Shaping a minibinder against an Actinomadura Clp protease

The starting design was a helical minibinder of 90 residues, resting against a Clp protease from Actinomadura mainly through its first helix, the loop that followed, and its fourth helix. All structures and outcomes here are a model's predictions, plausible but untested.

The target, possibly one domain of the protein: MGRTYVDSVLVRAAEEARGRGARLTEAEHLLLALAAEAEGDAPDLLSPAGLDRRAVERALAREFEDGLAAAGVSVADRELLEPRGSARNPSDMGESGRRVLEVAMTLARKRDLGPAHILLGLLELKVGTVPRAFALAGVDVDDLKARTLAVLDERGKTD

The starting binder: SSAKKAQQDLLIAFKMILKYFPKKQKKKQVKKMKKKAKKELKKVKKAGDKTAVKRLKKILKLLNKFDPKMSESELEALQAEVDQHQVEVA

Backbone model:
Amino acid sequence: MGRTYVDSVLVRAAEEARGRGARLTEAEHLLLALAAEAEGDAPDLLSPAGLDRRAVERALAREFEDGLAAAGVSVADRELLEPRGSARNPSDMGESGRRVLEVAMTLARKRDLGPAHILLGLLELKVGTVPRAFALAGVDVDDLKARTLAVLDERGKTD
Amino acid sequence: SSAKKAQQDLLIAFKMILKYFPKKQKKKQVKKMKKKAKKELKKVKKAGDKTAVKRLKKILKLLNKFDPKMSESELEALQAEVDQHQVEVA
């Protein structure tokens, strides 16, 4: 059995999580992995919304800084945070990452999942890091969701 | 609005502390947040905002669930509970 798209994107999301010092693969790491894809549905959907990998990184950095500010963490206090970066990829998914996959799996079997299914799962999140990052990036979530659904509908017709 | 924003900020901050802070710093930051939430509770009680009072009491209950000895799975469960309260406040 060859590697599915889901297996591939989960590895890439875990690599993103490792680079950020995360102990779990979360929804934001799936978003970074999608935004890093060179071709296919992910860049086709994300690029017109202004979401290349750098834009996603900037939105996530802004969301992180807003969170630190809400917690009352000064620049000097940042030295007390755990170091970023890790020697190995996290082995488990967090709640947000699992929820993205749950939504995607309502749409198709695991081996048939593609980037548009994962993106729809990300767009269905109501709270947390990813929705806040979309807002900070100025993304029209309703439009992006509609375009994502249209791609999924088209792929169902070409079966 | 202003009280709702302050409550949302508390929940965001709590999630950040649980997710990113070292164990020792989590304890210190949660203690600071409890003080901030109690101060805000006095403010909204004085203003007569019963809805904000109820929400802040729930936030204080969440903060009181934190234990510095929690496992990673217990911390993840508490983070999920914080996310659920963010839905209620939004």

On helix 1, the binder's Ile12, Ala13, Met16 and Tyr20 lay along a target helix bearing Phe64, Gly67, Leu68, Ala70 and Ala71. Binder loop residues Phe21 and Pro22 met the target's Val73, Leu80 and Leu81, while helix 4 reached from the target's Arg23 to its Val127. Each step made one or more swaps in the template, the best binder so far.

The first step was Pro22Gln, where the loop proline had rested on the target's Leu80 and Leu81. Predicted binding improved, and this became the template. Glutamine kept that packing, reached target Glu82, and hydrogen-bonded to the backbone of target Glu79, Leu80 and Leu81. Unlike proline, it has backbone and side-chain donors, which probably suited this target loop.

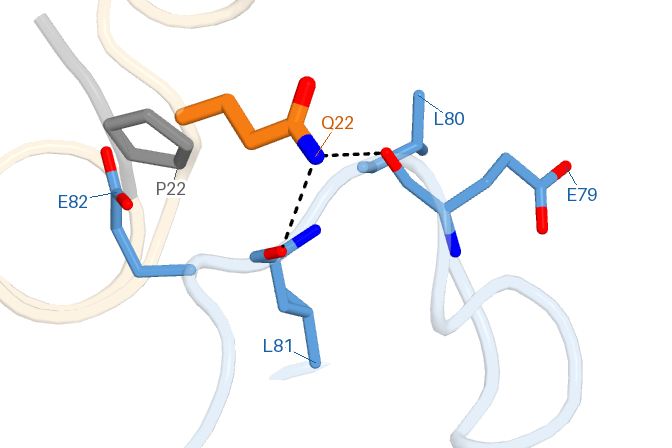
Pro22Gln beside target Glu79, Leu80, Leu81 and Glu82, with the old side chain gray, the new one orange and target residues blue. These views use one predicted model apiece and draw its polar contacts as dashes; the text follows the consensus of the predictions, so the two can differ.

Next came Lys23Asn in helix 2, where the lysine had a backbone hydrogen bond to target Glu82. Predicted binding was essentially unchanged, so the template stayed. Asparagine only grazed that glutamate, suggesting the bond had contributed little.

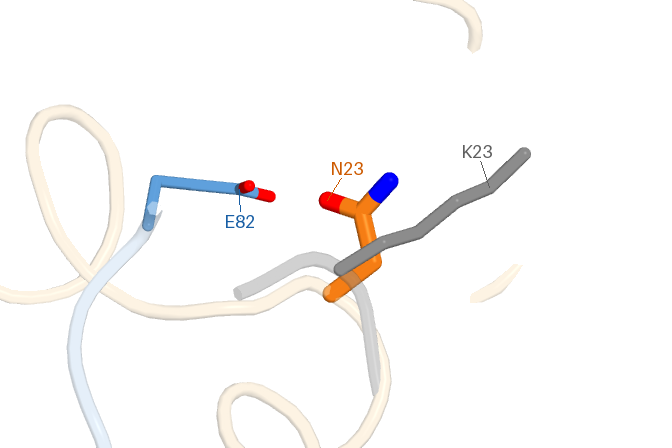
Lys23Asn beside target Glu82.

Tyr20Ile replaced a helix 1 ring that lay on target Phe64, at a position whose backbone paired with that of target Glu82. The predicted loss was large, and tyrosine stayed. The variant could not be placed reliably on the target, leaving no new contacts to interpret.

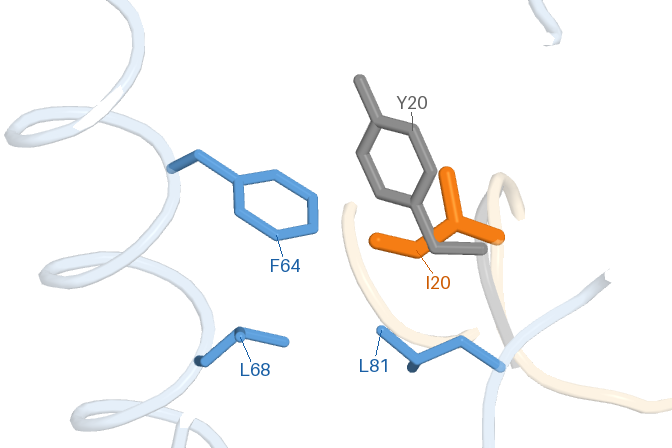
Tyr20Ile with target Phe64, Leu68 and Leu81.

Val87Phe and Ala90Tyr came together at the binder's C-terminal end, where the valine had leaned on target Val127 and the alanine had just brushed it. The pair was superior by the score and was kept. Phe87 spread across the target's Glu95, Ser96, Arg99, Leu125 and Val127, while Tyr90 remained peripheral. Fuller coverage by the phenyl ring seemed the likelier cause, although neither swap was made alone.

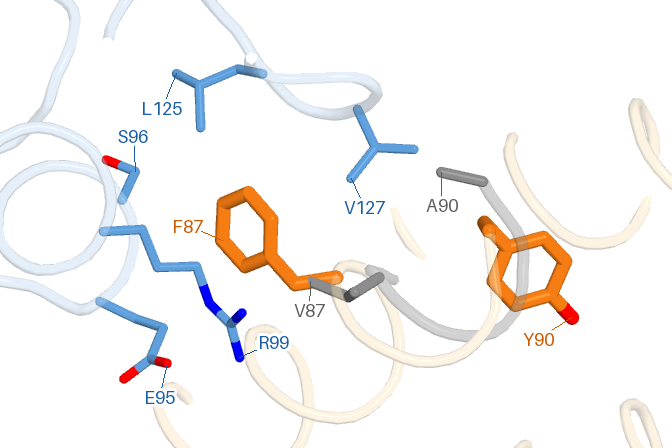
Val87Phe and Ala90Tyr with target Glu95, Ser96, Arg99, Leu125 and Val127, the old binder laid onto the new pose.

Met16Leu altered the helix 1 residue seated on the target's Phe64, Gly67 and Leu68. Predicted binding was sharply reduced, and the template kept methionine. Leucine touched the same residues, so the contacts did not explain the loss.

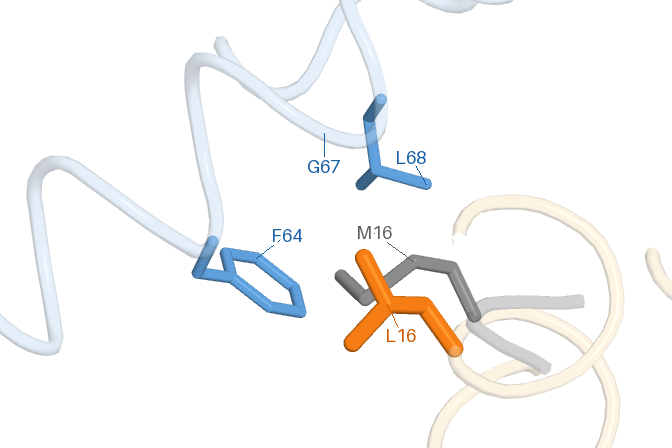
Met16Leu against target Phe64, Gly67 and Leu68.

Gln22Pro put proline back in place of the glutamine bonded to the backbone of target Glu79, Leu80 and Leu81. This was inferior by the score and was dropped. Proline held only target Leu81, and the binder's Tyr20 lost its backbone bond to target Glu82. Glutamine apparently helped hold this whole stretch in register.

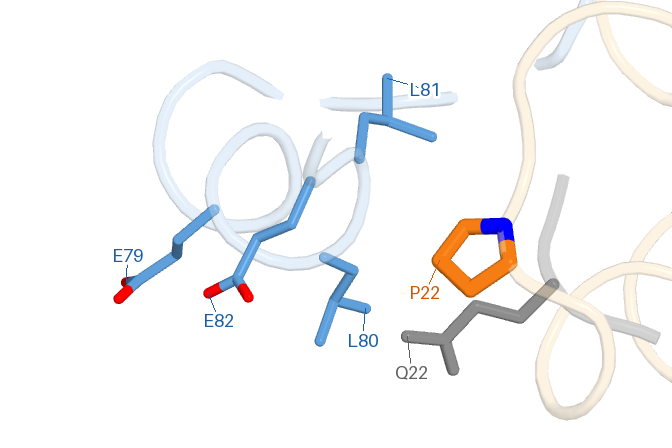
Gln22Pro with target Glu79, Leu80, Leu81 and Glu82.

Ala80Thr changed a helix 4 residue that had no lasting contact with the target. It brought a predicted gain and joined the template. Threonine merely skimmed target Glu95, but the binder's Gln84 now settled against that glutamate, so the benefit may have been indirect.

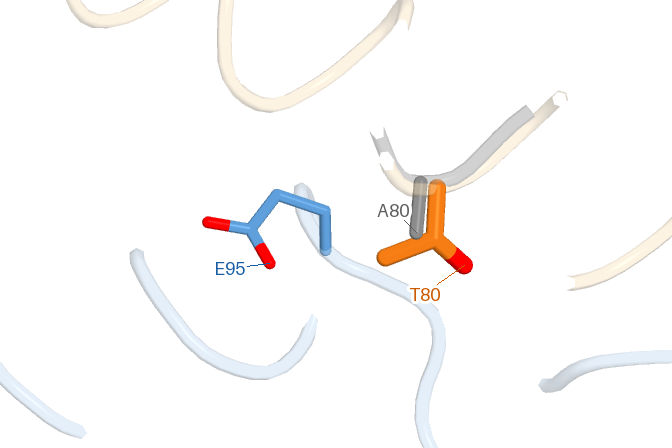
Ala80Thr near target Glu95.

The next step paired Phe21Asp with Phe87Tyr. The binder's Phe21 had nestled among target Leu68, Val73, Leu80 and Leu81, and its Phe87 had covered the patch around target Arg99 and Val127. A large predicted loss followed, and both swaps were discarded. Tyr87 kept the same partners, but Asp21 left the hydrophobic cluster, the binder shifted, and neighboring backbone bonds broke. Putting a charge among nonpolar side chains was the likelier fault, though it was not isolated.

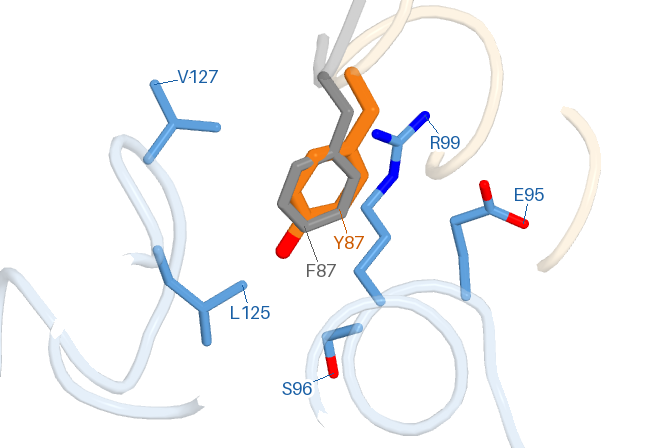
Phe87Tyr with target Glu95, Ser96, Arg99, Leu125 and Val127.

Tyr20Ile was then made in the current template, where tyrosine still met target Phe64 and the backbone of target Glu82. Predicted binding was reduced, and the swap was set aside. Isoleucine kept both contacts and added target Leu81, while the binder's Phe21 traded target Leu80 for Ala71. Both attempts suggested that a β-branched side chain fitted this helix end less well than a flat ring.

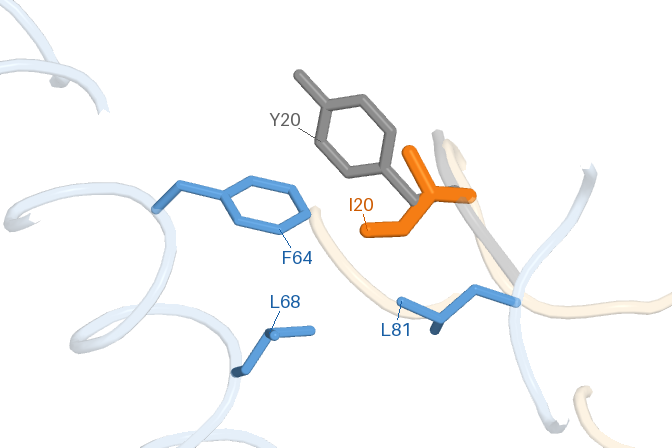
Tyr20Ile beside target Phe64, Leu68 and Leu81.

Met16Phe placed a ring where methionine touched the target's Phe64, Gly67 and Leu68. It was far inferior by the score, and methionine remained. The partners were the same and offered no clear explanation; perhaps the rigid ring was too bulky against the target helix.

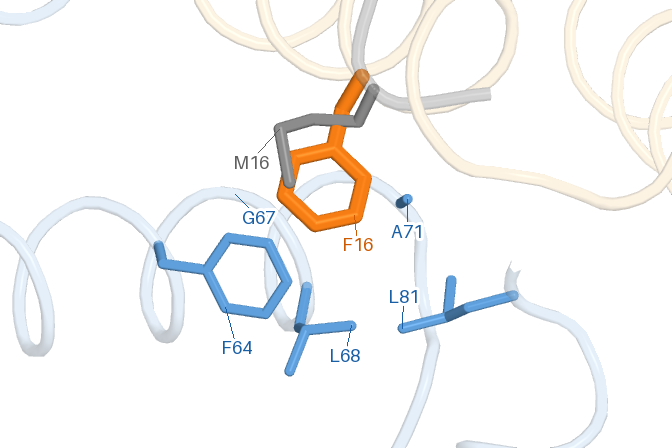
Met16Phe with target Phe64, Gly67, Leu68, Ala71 and Leu81.

Ile12Ser, Phe21Val and Glu72Lys were combined. The isoleucine had rested on target Arg132, the phenylalanine had filled the hydrophobic cluster, and the helix 4 glutamate had formed a salt bridge with target Arg23. The result was a predicted loss, and none was kept. Ser12 hydrogen-bonded to target Arg132, but Val21 scarcely reached the cluster and Lys72 found no stable partner. Lost packing and the lost charge pair could each have contributed.

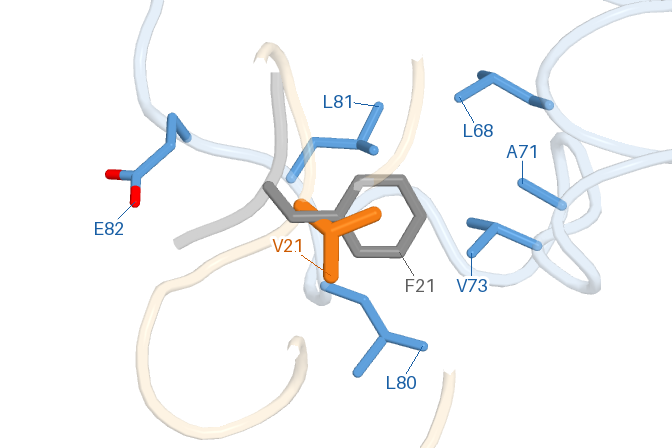
Phe21Val with target Leu68, Ala71, Val73, Leu80, Leu81 and Glu82.

Glu76Lys reversed a helix 4 charge that, in this template, was paired with target Arg23. Predicted binding improved, giving a new template. Lysine lay along the target's Arg23 and Leu24 and formed a salt bridge with its Asp92. The binder also gained a backbone bond from Leu18 to target Arg23 and a salt bridge from Lys19 to target Glu28. Together these probably outweighed the old pairing.

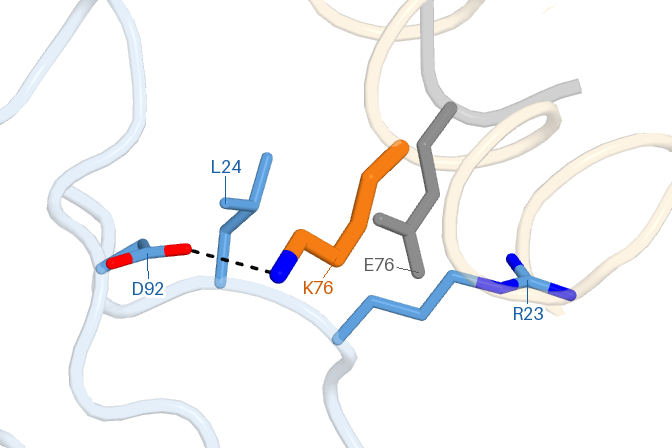
Glu76Lys with target Arg23, Leu24 and Asp92.

Lys19Arg and Glu72Arg followed. The lysine had bridged to target Glu26 and Glu28, and the glutamate to target Arg23 and Arg88. The variant was inferior by the score, and the template stood. Arg19 preserved its salt bridges, whereas Arg72 lost the glutamate's and put positive charge beside target Arg23. That repulsion was a plausible cause, though the swaps were not separated.

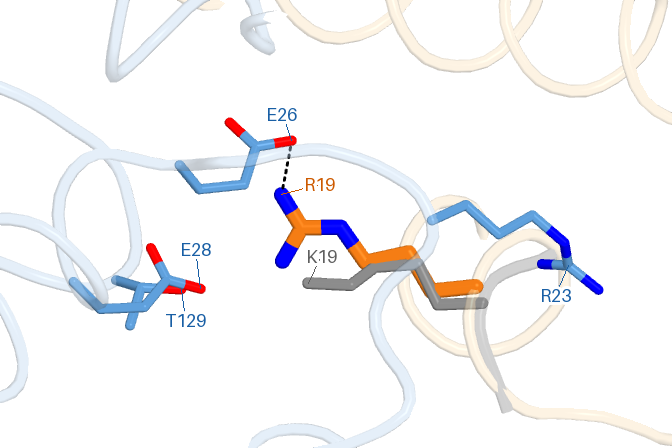
Lys19Arg with target Arg23, Glu26, Glu28 and Thr129.

Another step joined Met16Leu, Leu18Val and Gln86Glu. The methionine had sat on target Phe64, Gly67 and Leu68, the leucine's backbone had bonded to target Arg23, and the helix 4 glutamine had touched target Val127. There was a predicted gain, and all three were carried forward. Each retained those contacts, while Glu86 added a salt bridge to target Arg132 and the binder's Gln84 hydrogen-bonded to target Glu95. These polar links may have helped, but no single swap could be credited. Since Met16Leu alone had been costly, its effect was probably offset or dependent on its surroundings.

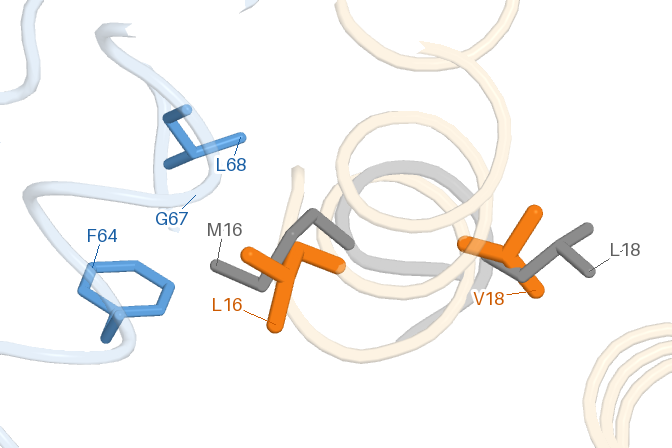
Met16Leu and Leu18Val with target Phe64, Gly67 and Leu68.

Val18Asp introduced an acid at the helix 1 position whose backbone bonded to target Arg23. Predicted binding was greatly reduced, and valine stayed. No dependable bound arrangement emerged. Both leucine and valine had been accommodated, so aspartate, charged and a poor helix former, may have unsettled the binder itself.

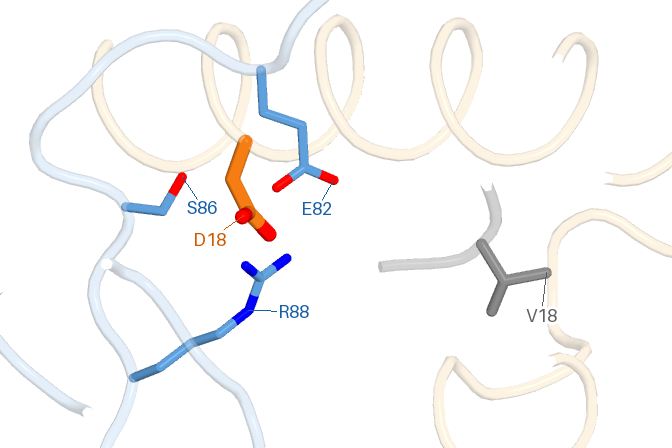
Val18Asp laid onto the earlier design's pose, with target Glu82, Ser86 and Arg88.

Glu86Asp shortened the side chain that lay on target Val127 and paired with target Arg132. This gave a predicted loss, so glutamate was retained. Aspartate still met the valine but no longer bridged to the arginine, suggesting that reach mattered as well as charge.

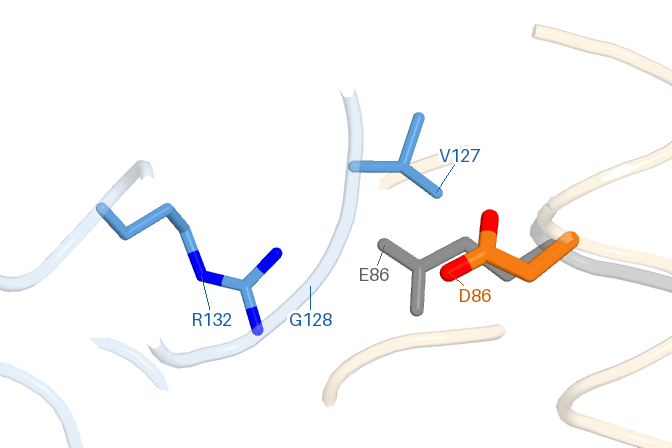
Glu86Asp with target Val127, Gly128 and Arg132.

Phe87Ala removed the ring covering the target's Glu95, Ser96, Arg99, Leu125 and Val127. It proved inferior by the score and was not adopted. Alanine made only glancing contact with target Arg99 and Val127, supporting the idea that this patch rewarded a broad side chain.

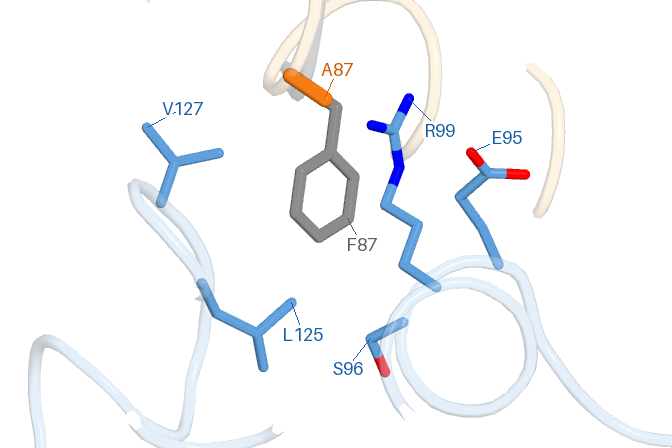
Phe87Ala with target Glu95, Ser96, Arg99, Leu125 and Val127.

Phe21His exchanged the loop ring lying on target Leu68, Val73 and Leu81 for a smaller, polar one. The predicted loss was large, and phenylalanine stayed. Histidine left the cluster and only brushed target Arg23, while the binder's Tyr20 and Gln22 lost bonds to the target backbone. As with aspartate and valine, the likely shortfall was nonpolar bulk.

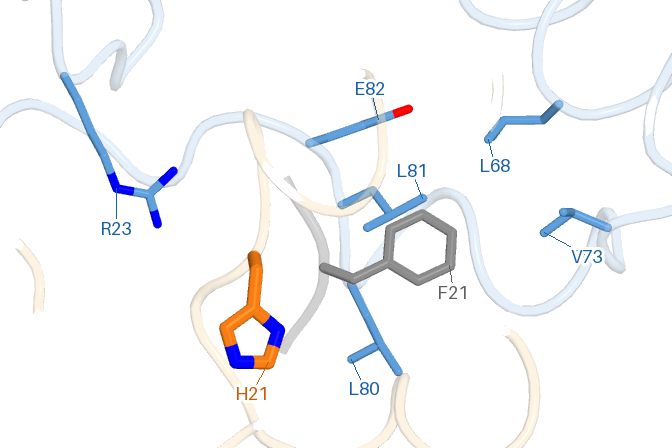
Phe21His with target Arg23, Leu68, Val73, Leu80, Leu81 and Glu82.

The best design overall carried Met16Leu, Leu18Val, Pro22Gln, Glu76Lys, Ala80Thr, Gln86Glu, Val87Phe and Ala90Tyr. Its predicted binding was greatly improved over the start, and its interface was modelled with confidence.

Its sequence: SSAKKAQQDLLIAFKLIVKYFQKKQKKKQVKKMKKKAKKELKKVKKAGDKTAVKRLKKILKLLNKFDPKMSESELKALQTEVDQHEFEVY

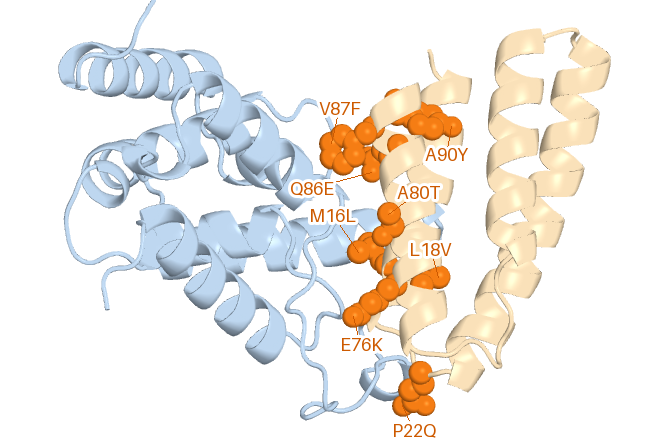
The whole final complex, with the target pale blue, the binder pale orange and side chains that differ from the start as orange spheres.

The predictions favored a binder anchored at the end of helix 1 and the adjoining loop: Tyr20 on target Phe64, a large nonpolar Phe21 among target Leu68, Val73 and Leu81, and Gln22 hydrogen-bonding to the target's loop backbone. Binder position 16 suited methionine, with leucine succeeding only alongside other swaps, and position 18 accepted leucine or valine.

Along helix 4 they favored a broad ring at position 87 and charges matched to their neighbors: Glu72 for target Arg23 and Arg88, Lys76 for target Asp92, and Glu86 for target Arg132. On helix 1, Lys19 likewise complemented target Glu26 and Glu28.

They disfavored small or polar side chains at binder position 21, phenylalanine at 16, aspartate at 18 or 86, isoleucine at 20, proline at 22 and alanine at 87. Positive charge at 72 also looked unfavorable, though it appeared only in combined swaps.